# Changing a minibinder against FAD synthase

The target was FAD synthase from Candidatus Lokiarchaeota.

Target sequence: MRIIVSGCFDIIHPGHIHLLKEAAEIGDVIVIIARDSTIERYKNERPIIPEQQRLEVIKSIKYVTDAFLGSEGNGDHGYLQFALTLKPDIIFLGPNQRTSVKYLKKGLEKYNSEHVQVRRLDKLYDKFELHSSSAIKEKIKNQSKKKNKRT

Starting binder: SEAEDQRRLKAVEAEAKRKKKEDEARIRRMLASGEINEAEFAEEMERAEIRRINRVLMFPFFVLGGS

All structures and shifts in binding described here were computed, and none was checked by measurement.

## Candidate 1: lysine in place of Arg8, proline in place of Val56

Arg8, in the binder's first helix, lay against target Lys43 and hydrogen-bonded to its backbone. Val56, in the second helix, rested on target Tyr103. Predicted binding was far weaker than for the starting design, which remained the baseline.

The model could not place this binder reliably. Proline lacks the backbone NH a helix needs and may have distorted the second helix, though the lysine could also have contributed.

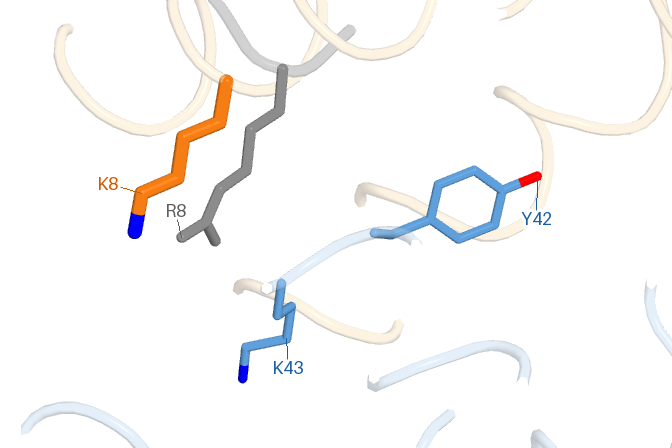
Lysine in place of Arg8 near target Tyr42 and Lys43, with the old side chain gray, the new one orange and target residues blue. In every panel, a dashed line is a polar contact in that particular model; the text counts only contacts that most of the models share.

## Candidate 2: glutamate in place of Met58

The binder's Met58, in the second helix, touched target Thr38, Tyr42 and Tyr79. Computed binding stayed put, and the change was dropped.

Glu58 kept the first two contacts and formed a salt bridge with target Arg41. That charge pair may have offset the lost contact with Tyr79.

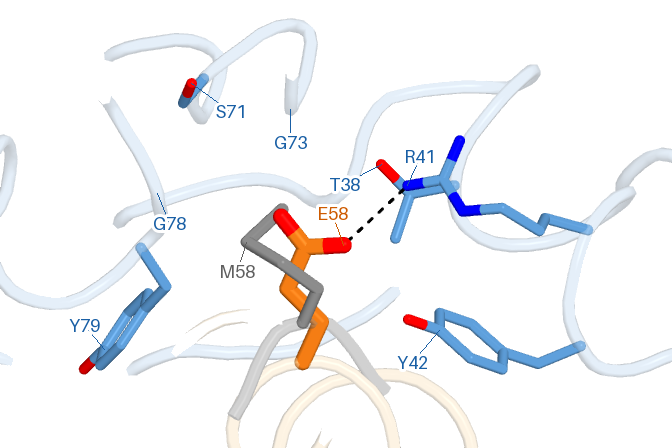
Glutamate in place of Met58, with target Thr38, Arg41, Tyr42 and Tyr79.

## Candidate 3: tryptophan in place of Phe59, valine in place of Phe62

Late in the binder's second helix, Phe59 leaned on target Tyr42 and Phe62 on target Tyr79. With both changes, the binder was predicted to bind much as before, so the baseline stood.

Trp59 reached target Tyr42 and Lys43, while Val62 met target Thr38, Ile39 and Tyr42. One set of greasy contacts had apparently been traded for a comparable one.

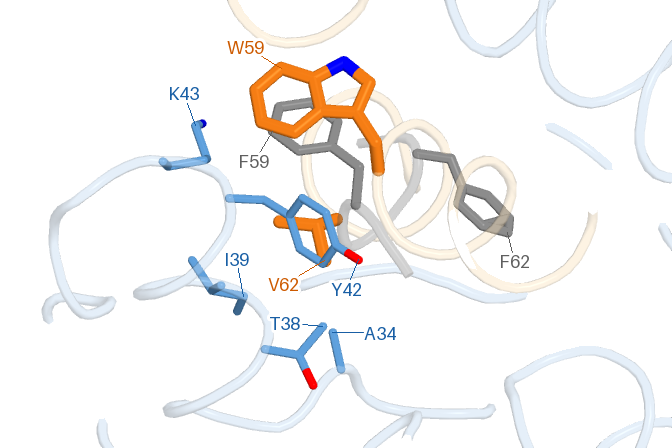
Valine in place of Phe62 and tryptophan in place of Phe59 near target Thr38, Ile39, Tyr42 and Lys43, with the old binder laid onto the new pose.

## Candidate 4: leucine in place of Ile53, alanine in place of Pro60

In the same helix, Ile53 sat against target Lys106 and Lys110, and Pro60 had no consistent partner. This candidate was expected to bind about as tightly as the baseline and was not kept.

Leu53 only grazed the target, while Ala60 picked up target Ser100. A small loss and a small gain may have cancelled.

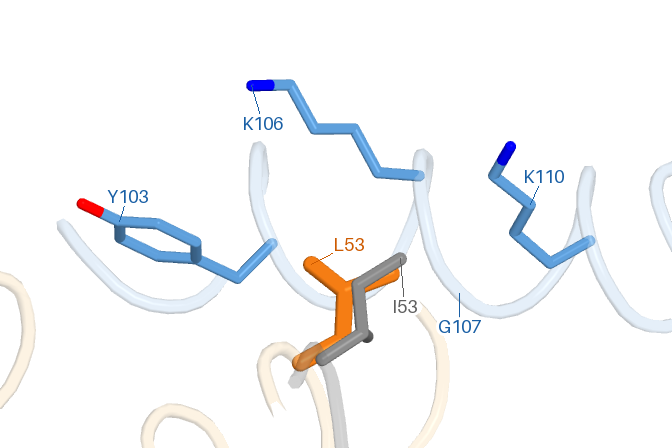
Leucine in place of Ile53, with target Tyr103, Lys106, Gly107 and Lys110.

## Candidate 5: methionine in place of Val56

The binder's Val56 rested on the ring of target Tyr103. Predicted affinity was level with the baseline, which was retained.

Met56 touched the same ring and nothing more, suggesting that extra length had little to offer here.

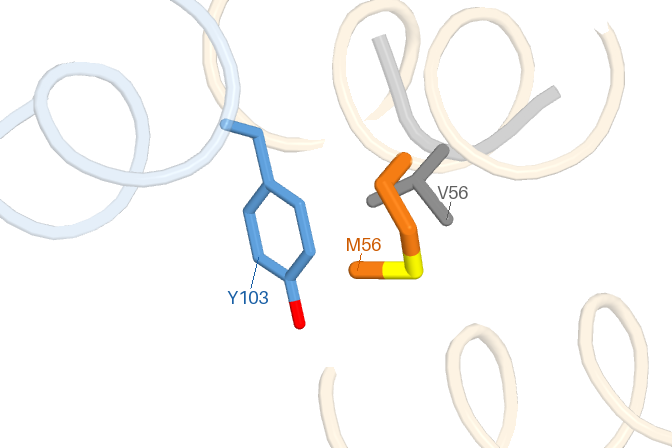
Methionine in place of Val56, beside target Tyr103.

## Candidate 6: glutamate in place of Met58, glycine in place of Val63

The binder's Met58 contacted target Thr38, Tyr42 and Tyr79, while Val63, late in the second helix, had no regular contact. The model indicated a stronger interface, and this candidate became the baseline.

Glu58 now only brushed the target, but the backbone of Gly63 hydrogen-bonded to target Lys43. Since the glutamate alone had been neutral, the gain probably needed the glycine, whose flexibility may have let the backbone reach that lysine.

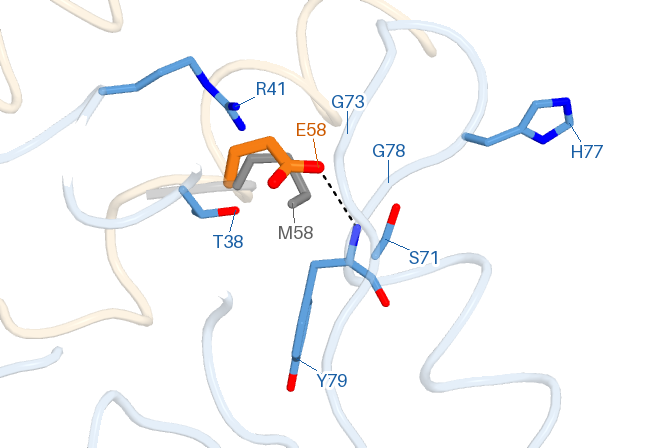
Glutamate in place of Met58, with target Thr38, Arg41, Gly73, Gly78 and Tyr79.

## Candidate 7: leucine in place of Glu13, arginine in place of Pro60

Glu13, in the binder's first helix, touched and hydrogen-bonded to target Tyr103. Pro60 now lay against target Ser100. Binding was predicted to weaken, and both changes were discarded.

No dependable pose emerged. Leucine could not supply the hydrogen bond, and arginine brought positive charge toward a lysine-rich target helix, so either might have been responsible.

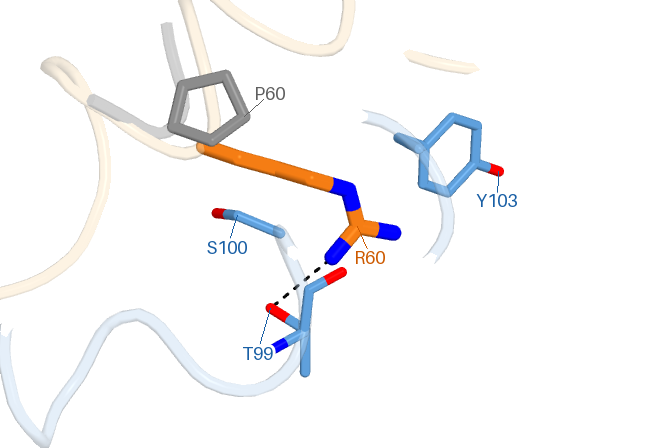
Arginine in place of Pro60, near target Thr99, Ser100 and Tyr103.

## Candidate 8: alanine in place of Glu46, tyrosine in place of Phe59

Glu46, in the binder's second helix, formed a salt bridge with target Lys110, and Phe59 touched target Tyr42. Computed binding went down, leaving the baseline unchanged.

Ala46 lost hold of the target, while Tyr59 still met Tyr42. Either the missing salt bridge or a poorly accommodated hydroxyl could have been the cost; this pair could not separate them.

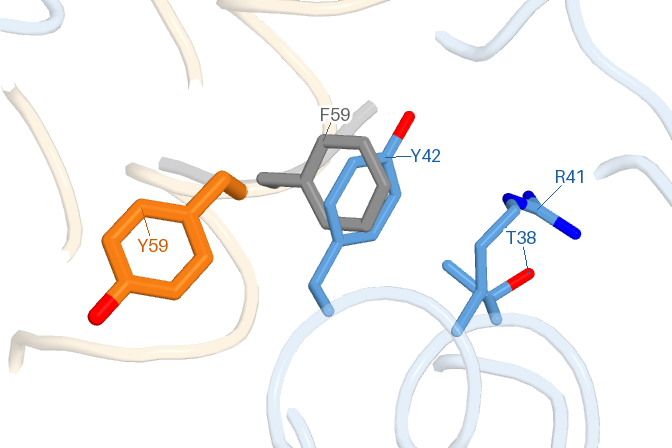
Tyrosine in place of Phe59, with target Thr38, Arg41 and Tyr42.

## Candidate 9: valine in place of Ile50, phenylalanine in place of Leu57

Along the binder's second helix, Ile50 covered target Lys110 and Tyr111, and Leu57 nestled among target Leu80, Tyr103 and Leu104. Thus altered, the binder was predicted to hold more loosely and was set aside.

Val50 reached only Tyr111. Phe57 kept the leucine's partners and added target Gly107. The rigid ring may have crowded this hydrophobic patch, or the shorter valine may have given up useful packing.

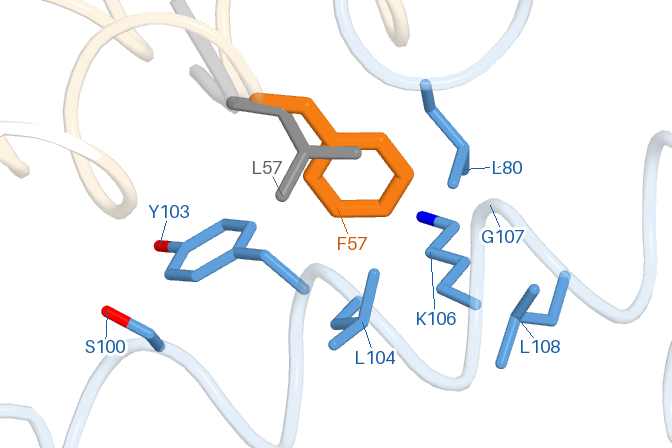
Phenylalanine in place of Leu57, among target Leu80, Tyr103, Leu104 and Gly107.

## Candidate 10: methionine in place of Phe61

Phe61, in the binder's second helix, contacted target Tyr79, Leu93, Ser100 and Leu104, with a backbone hydrogen bond to target Gln97. The candidate was modelled as binding about as tightly as the baseline and went no further.

Met61 preserved the contacts with Tyr79, Leu93 and Gln97, suggesting that an aromatic ring was not essential.

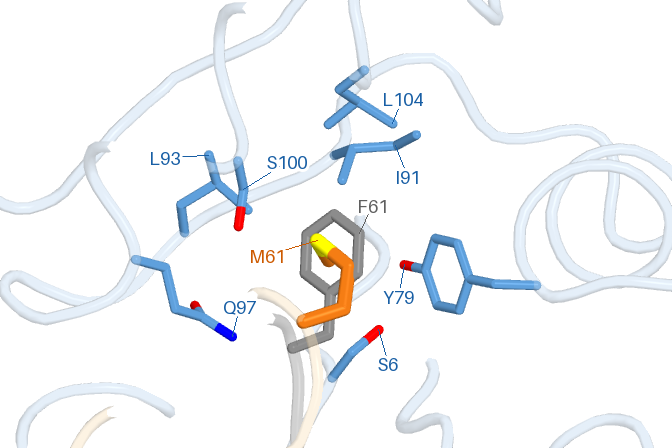
Methionine in place of Phe61, with target Tyr79, Leu93, Gln97, Ser100 and Leu104.

## Candidate 11: threonine in place of Gln6, glutamate in place of Asn54

Gln6, in the binder's first helix, just skimmed target Thr99. Asn54, in the second, made glancing contact with target Gly75, Asp76, Gly78 and Tyr111. Predicted affinity showed a large gain, and both changes entered the baseline.

Thr6 had no lasting contact. Glu54 settled against target Gly78, Leu80 and Tyr111, hydrogen-bonding to Tyr111 and to the backbone of target Tyr79, Leu80 and Gln81. A carboxylate is well suited to a run of backbone NH groups, which made the glutamate the likelier cause, although it was not tested alone.

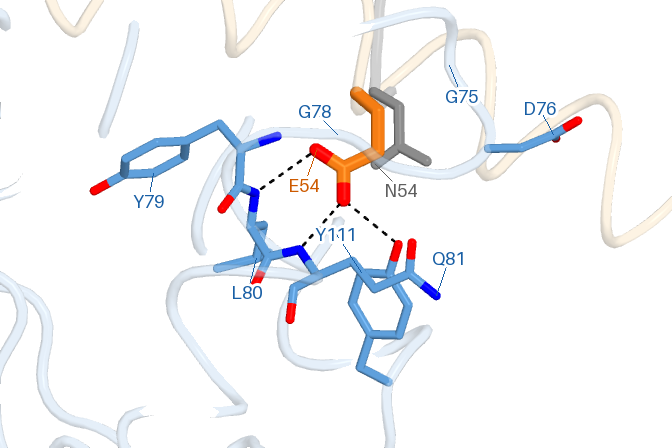
Glutamate in place of Asn54, with target Gly78, Tyr79, Leu80, Gln81 and Tyr111.

## Candidate 12: asparagine in place of Glu54, tyrosine in place of Phe59

The binder's Glu54 held that network of hydrogen bonds, while Phe59 only lightly touched target Tyr42. The model reported a far weaker interface, so the baseline was kept.

Asn54 retained just the bond to target Tyr111, and Tyr59 lay against Tyr42. The shorter, neutral amide probably could not engage the target backbone as glutamate had. However, Tyr59 had also featured in candidate 8 and may have shared the blame.

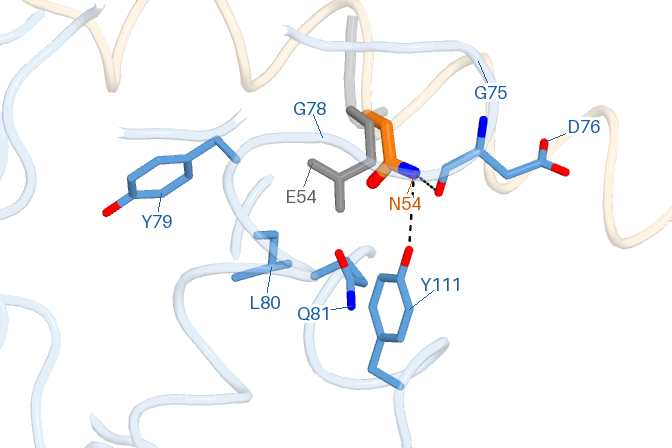
Asparagine in place of Glu54, with target Tyr79, Leu80, Gln81 and Tyr111.

## Candidate 13: valine in place of Arg8, glutamate in place of Phe61

The binder's Arg8 touched target Lys43. Phe61 now met target Ser6, Ala34 and Tyr79, and its backbone bonded to that of target Cys8. Predicted binding was essentially unchanged, and neither change was taken up.

Val8 grazed target Tyr42. In a shifted pose, Glu61 formed a salt bridge with Lys43 and a backbone hydrogen bond to target Gln97, perhaps compensating for the lost hydrophobic contacts.

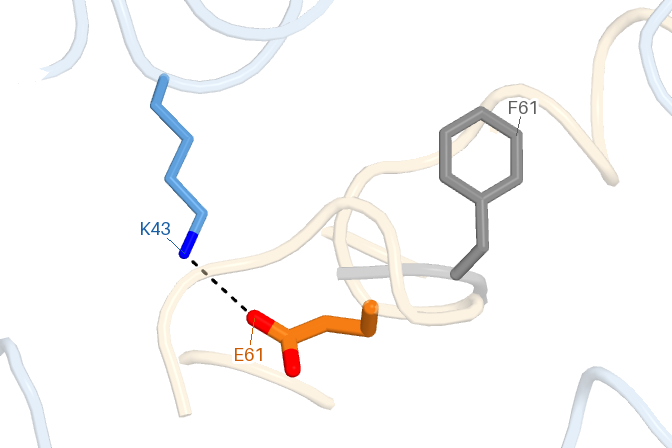
Glutamate in place of Phe61 beside target Lys43, with the old binder laid onto the new pose.

## Candidate 14: glutamate in place of Leu57, tyrosine in place of Phe61

The binder's Leu57 occupied the patch formed by target Leu80, Tyr103 and Leu104, and Phe61 lay by target Ser6, Ala34 and Tyr79. Computed binding fell sharply, and the pair was rejected.

The complex could not be modelled with confidence. Burying a charge among leucines is costly, and position 61 had already tolerated quite different side chains, so Glu57 was the stronger suspect.

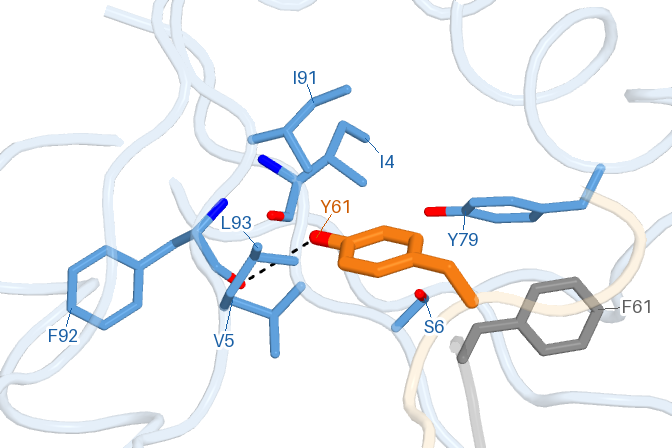
Tyrosine in place of Phe61, near target Ser6, Tyr79, Ile91 and Leu93.

## Candidate 15: leucine in place of Pro60

The binder's Pro60 touched target Ser100, and its backbone hydrogen-bonded to target Gln97. With leucine there, the binder was predicted to bind more tightly and became the baseline.

Leu60 spread across target Thr99, Ser100 and Tyr103, although the binder's first helix lost several contacts. A larger nonpolar side chain probably covered this surface better. Relieving the helix of a proline seemed an insufficient explanation, since alanine and arginine, each in a pair, had brought no gain.

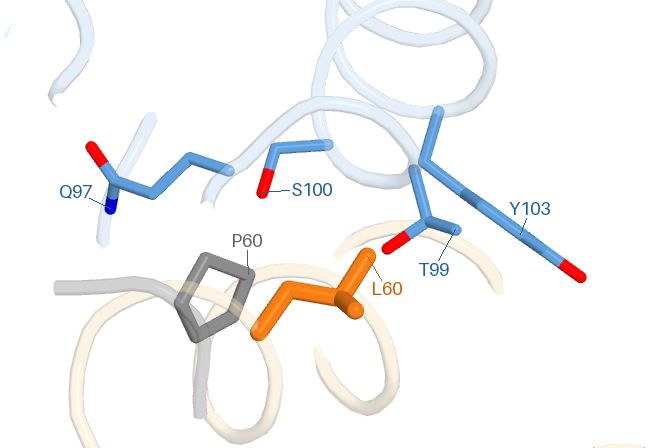
Leucine in place of Pro60, with target Gln97, Thr99, Ser100 and Tyr103.

## Candidate 16: threonine in place of Ile53, alanine in place of Leu57

The binder's Ile53 lay on target Lys106 and Lys110, one helical turn from Leu57 and its target partners Leu80, Tyr103 and Leu104. This candidate was expected to bind far less tightly than the baseline and was abandoned.

Thr53 touched target Gly107 and Lys110, Ala57 reached only Leu80, and the binder's Glu46 lost its salt bridge. Shrinking two neighboring hydrophobic side chains probably left the interface underfilled.

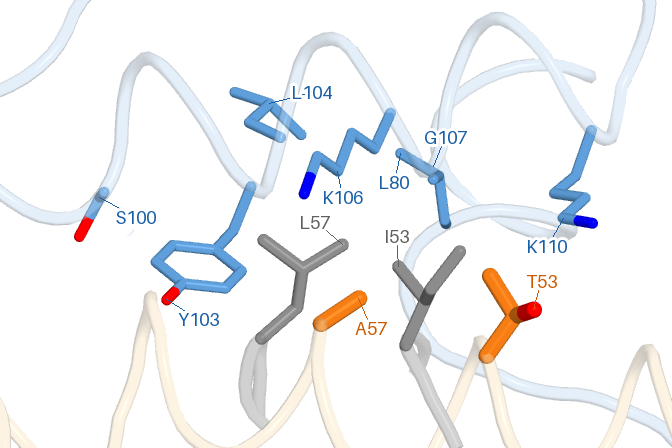
Threonine in place of Ile53 and alanine in place of Leu57, with target Leu80, Tyr103, Leu104, Lys106 and Lys110.

## Candidate 17: methionine in place of Phe61, valine in place of Gly63

The binder's Phe61 contacted target Ser6, Tyr79, Leu93 and Gln97, while Gly63 scarcely reached target Tyr42 and Lys43. Predicted affinity rose, and both changes were carried forward.

Met61 met target Ser6, Tyr79, Leu93 and Leu104, and Val63 rested on Tyr42 and Lys43. The binder's Leu9 and Val12 also regained contact. Methionine had earlier been neutral and valine had been replaced in a successful pair, so their value probably depended on the changes made since.

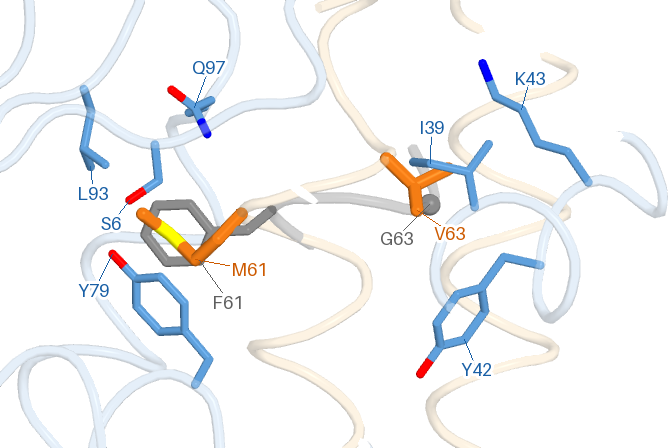
Methionine in place of Phe61 and valine in place of Gly63, with target Ser6, Tyr42, Lys43, Tyr79 and Leu93.

## Candidate 18: glutamine in place of Glu46, leucine in place of Phe59

The binder's Glu46 paired with target Lys110, and Phe59 leaned on target Tyr42. The model left the interface about as strong as before, and the baseline stayed.

Gln46 hydrogen-bonded to Lys110, and Leu59 still touched Tyr42. Apparently neither the charge nor the ring was required.

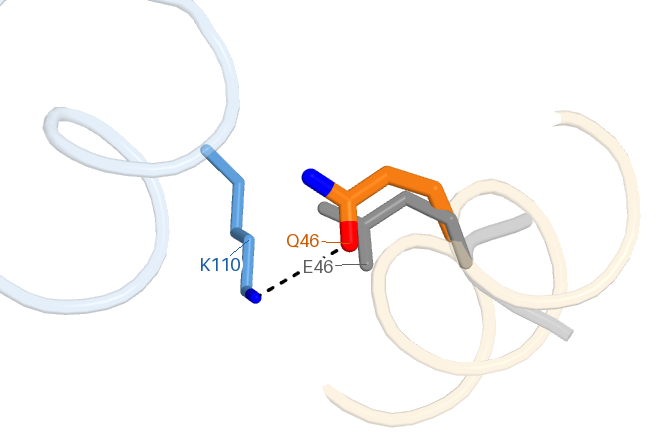
Glutamine in place of Glu46, beside target Lys110.

## Candidate 19: alanine in place of Glu46

The binder's Glu46 lay against target Lys110 in a salt bridge. Predicted binding was about equal to the baseline's, so the change was not adopted.

Ala46 made no persistent contact, implying that the salt bridge contributed little. This pointed to Tyr59 as the problem in candidate 8, although the baseline had differed and the contacts did not show why.

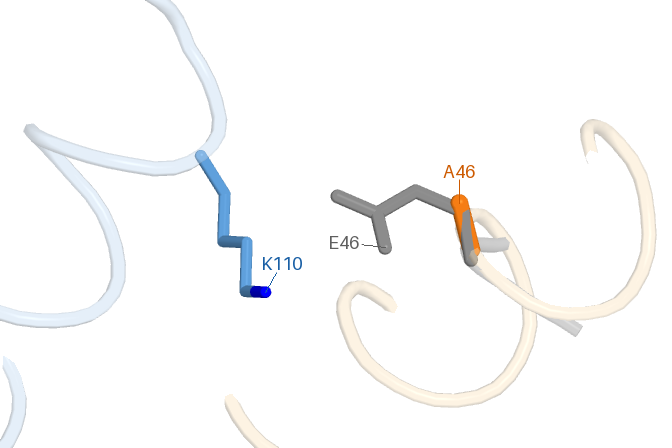
Alanine in place of Glu46, beside target Lys110.

## The resulting design

Candidate 17 was the best overall, with a confidently modelled interface and predicted binding far stronger than at the start. It carried Thr6, Glu54, Glu58, Leu60 and Met61, with position 63 back at its original valine.

Final sequence: SEAEDTRRLKAVEAEAKRKKKEDEARIRRMLASGEINEAEFAEEMERAEIRRIERVLEFLMFVLGGS

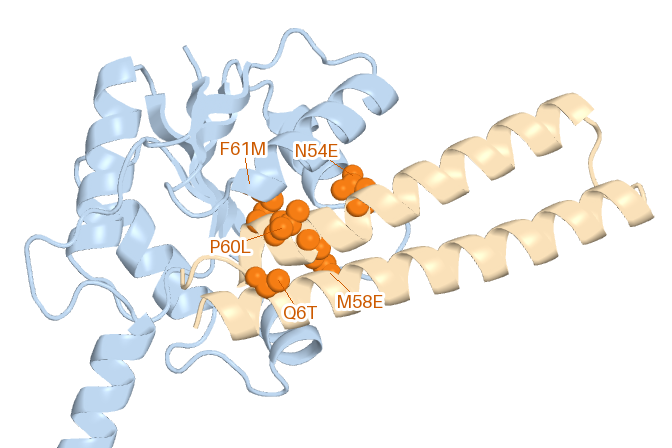
The whole final complex, with the target pale blue, the binder pale orange and side chains that differ from the start as orange spheres.

## What this target wants from a binder

The predictions favored an interface carried mainly by the binder's second helix. Its clearest polar anchor was glutamate at position 54, bonded to target Tyr111 and the backbone from Tyr79 to Gln81. Its hydrophobic center was leucine at 57, against target Leu80, Tyr103 and Leu104, supported by isoleucines at 50 and 53. The evidence for these positions came from paired changes, whereas leucine at 60, covering target Thr99, Ser100 and Tyr103, improved predicted binding by itself.

Further along the binder, the predictions favored methionine at 61 together with valine at 63. Glu58 paired with target Arg41 in the final model but had been neutral alone. Position 46 did not need its charge, and 59 accepted leucine or tryptophan in paired changes.

The predictions argued against proline at binder position 56, asparagine at 54, tyrosine at 59, arginine at 60 combined with leucine at 13, and a smaller, bulkier or charged residue at 57. Each of these warnings rested on candidates with two changes.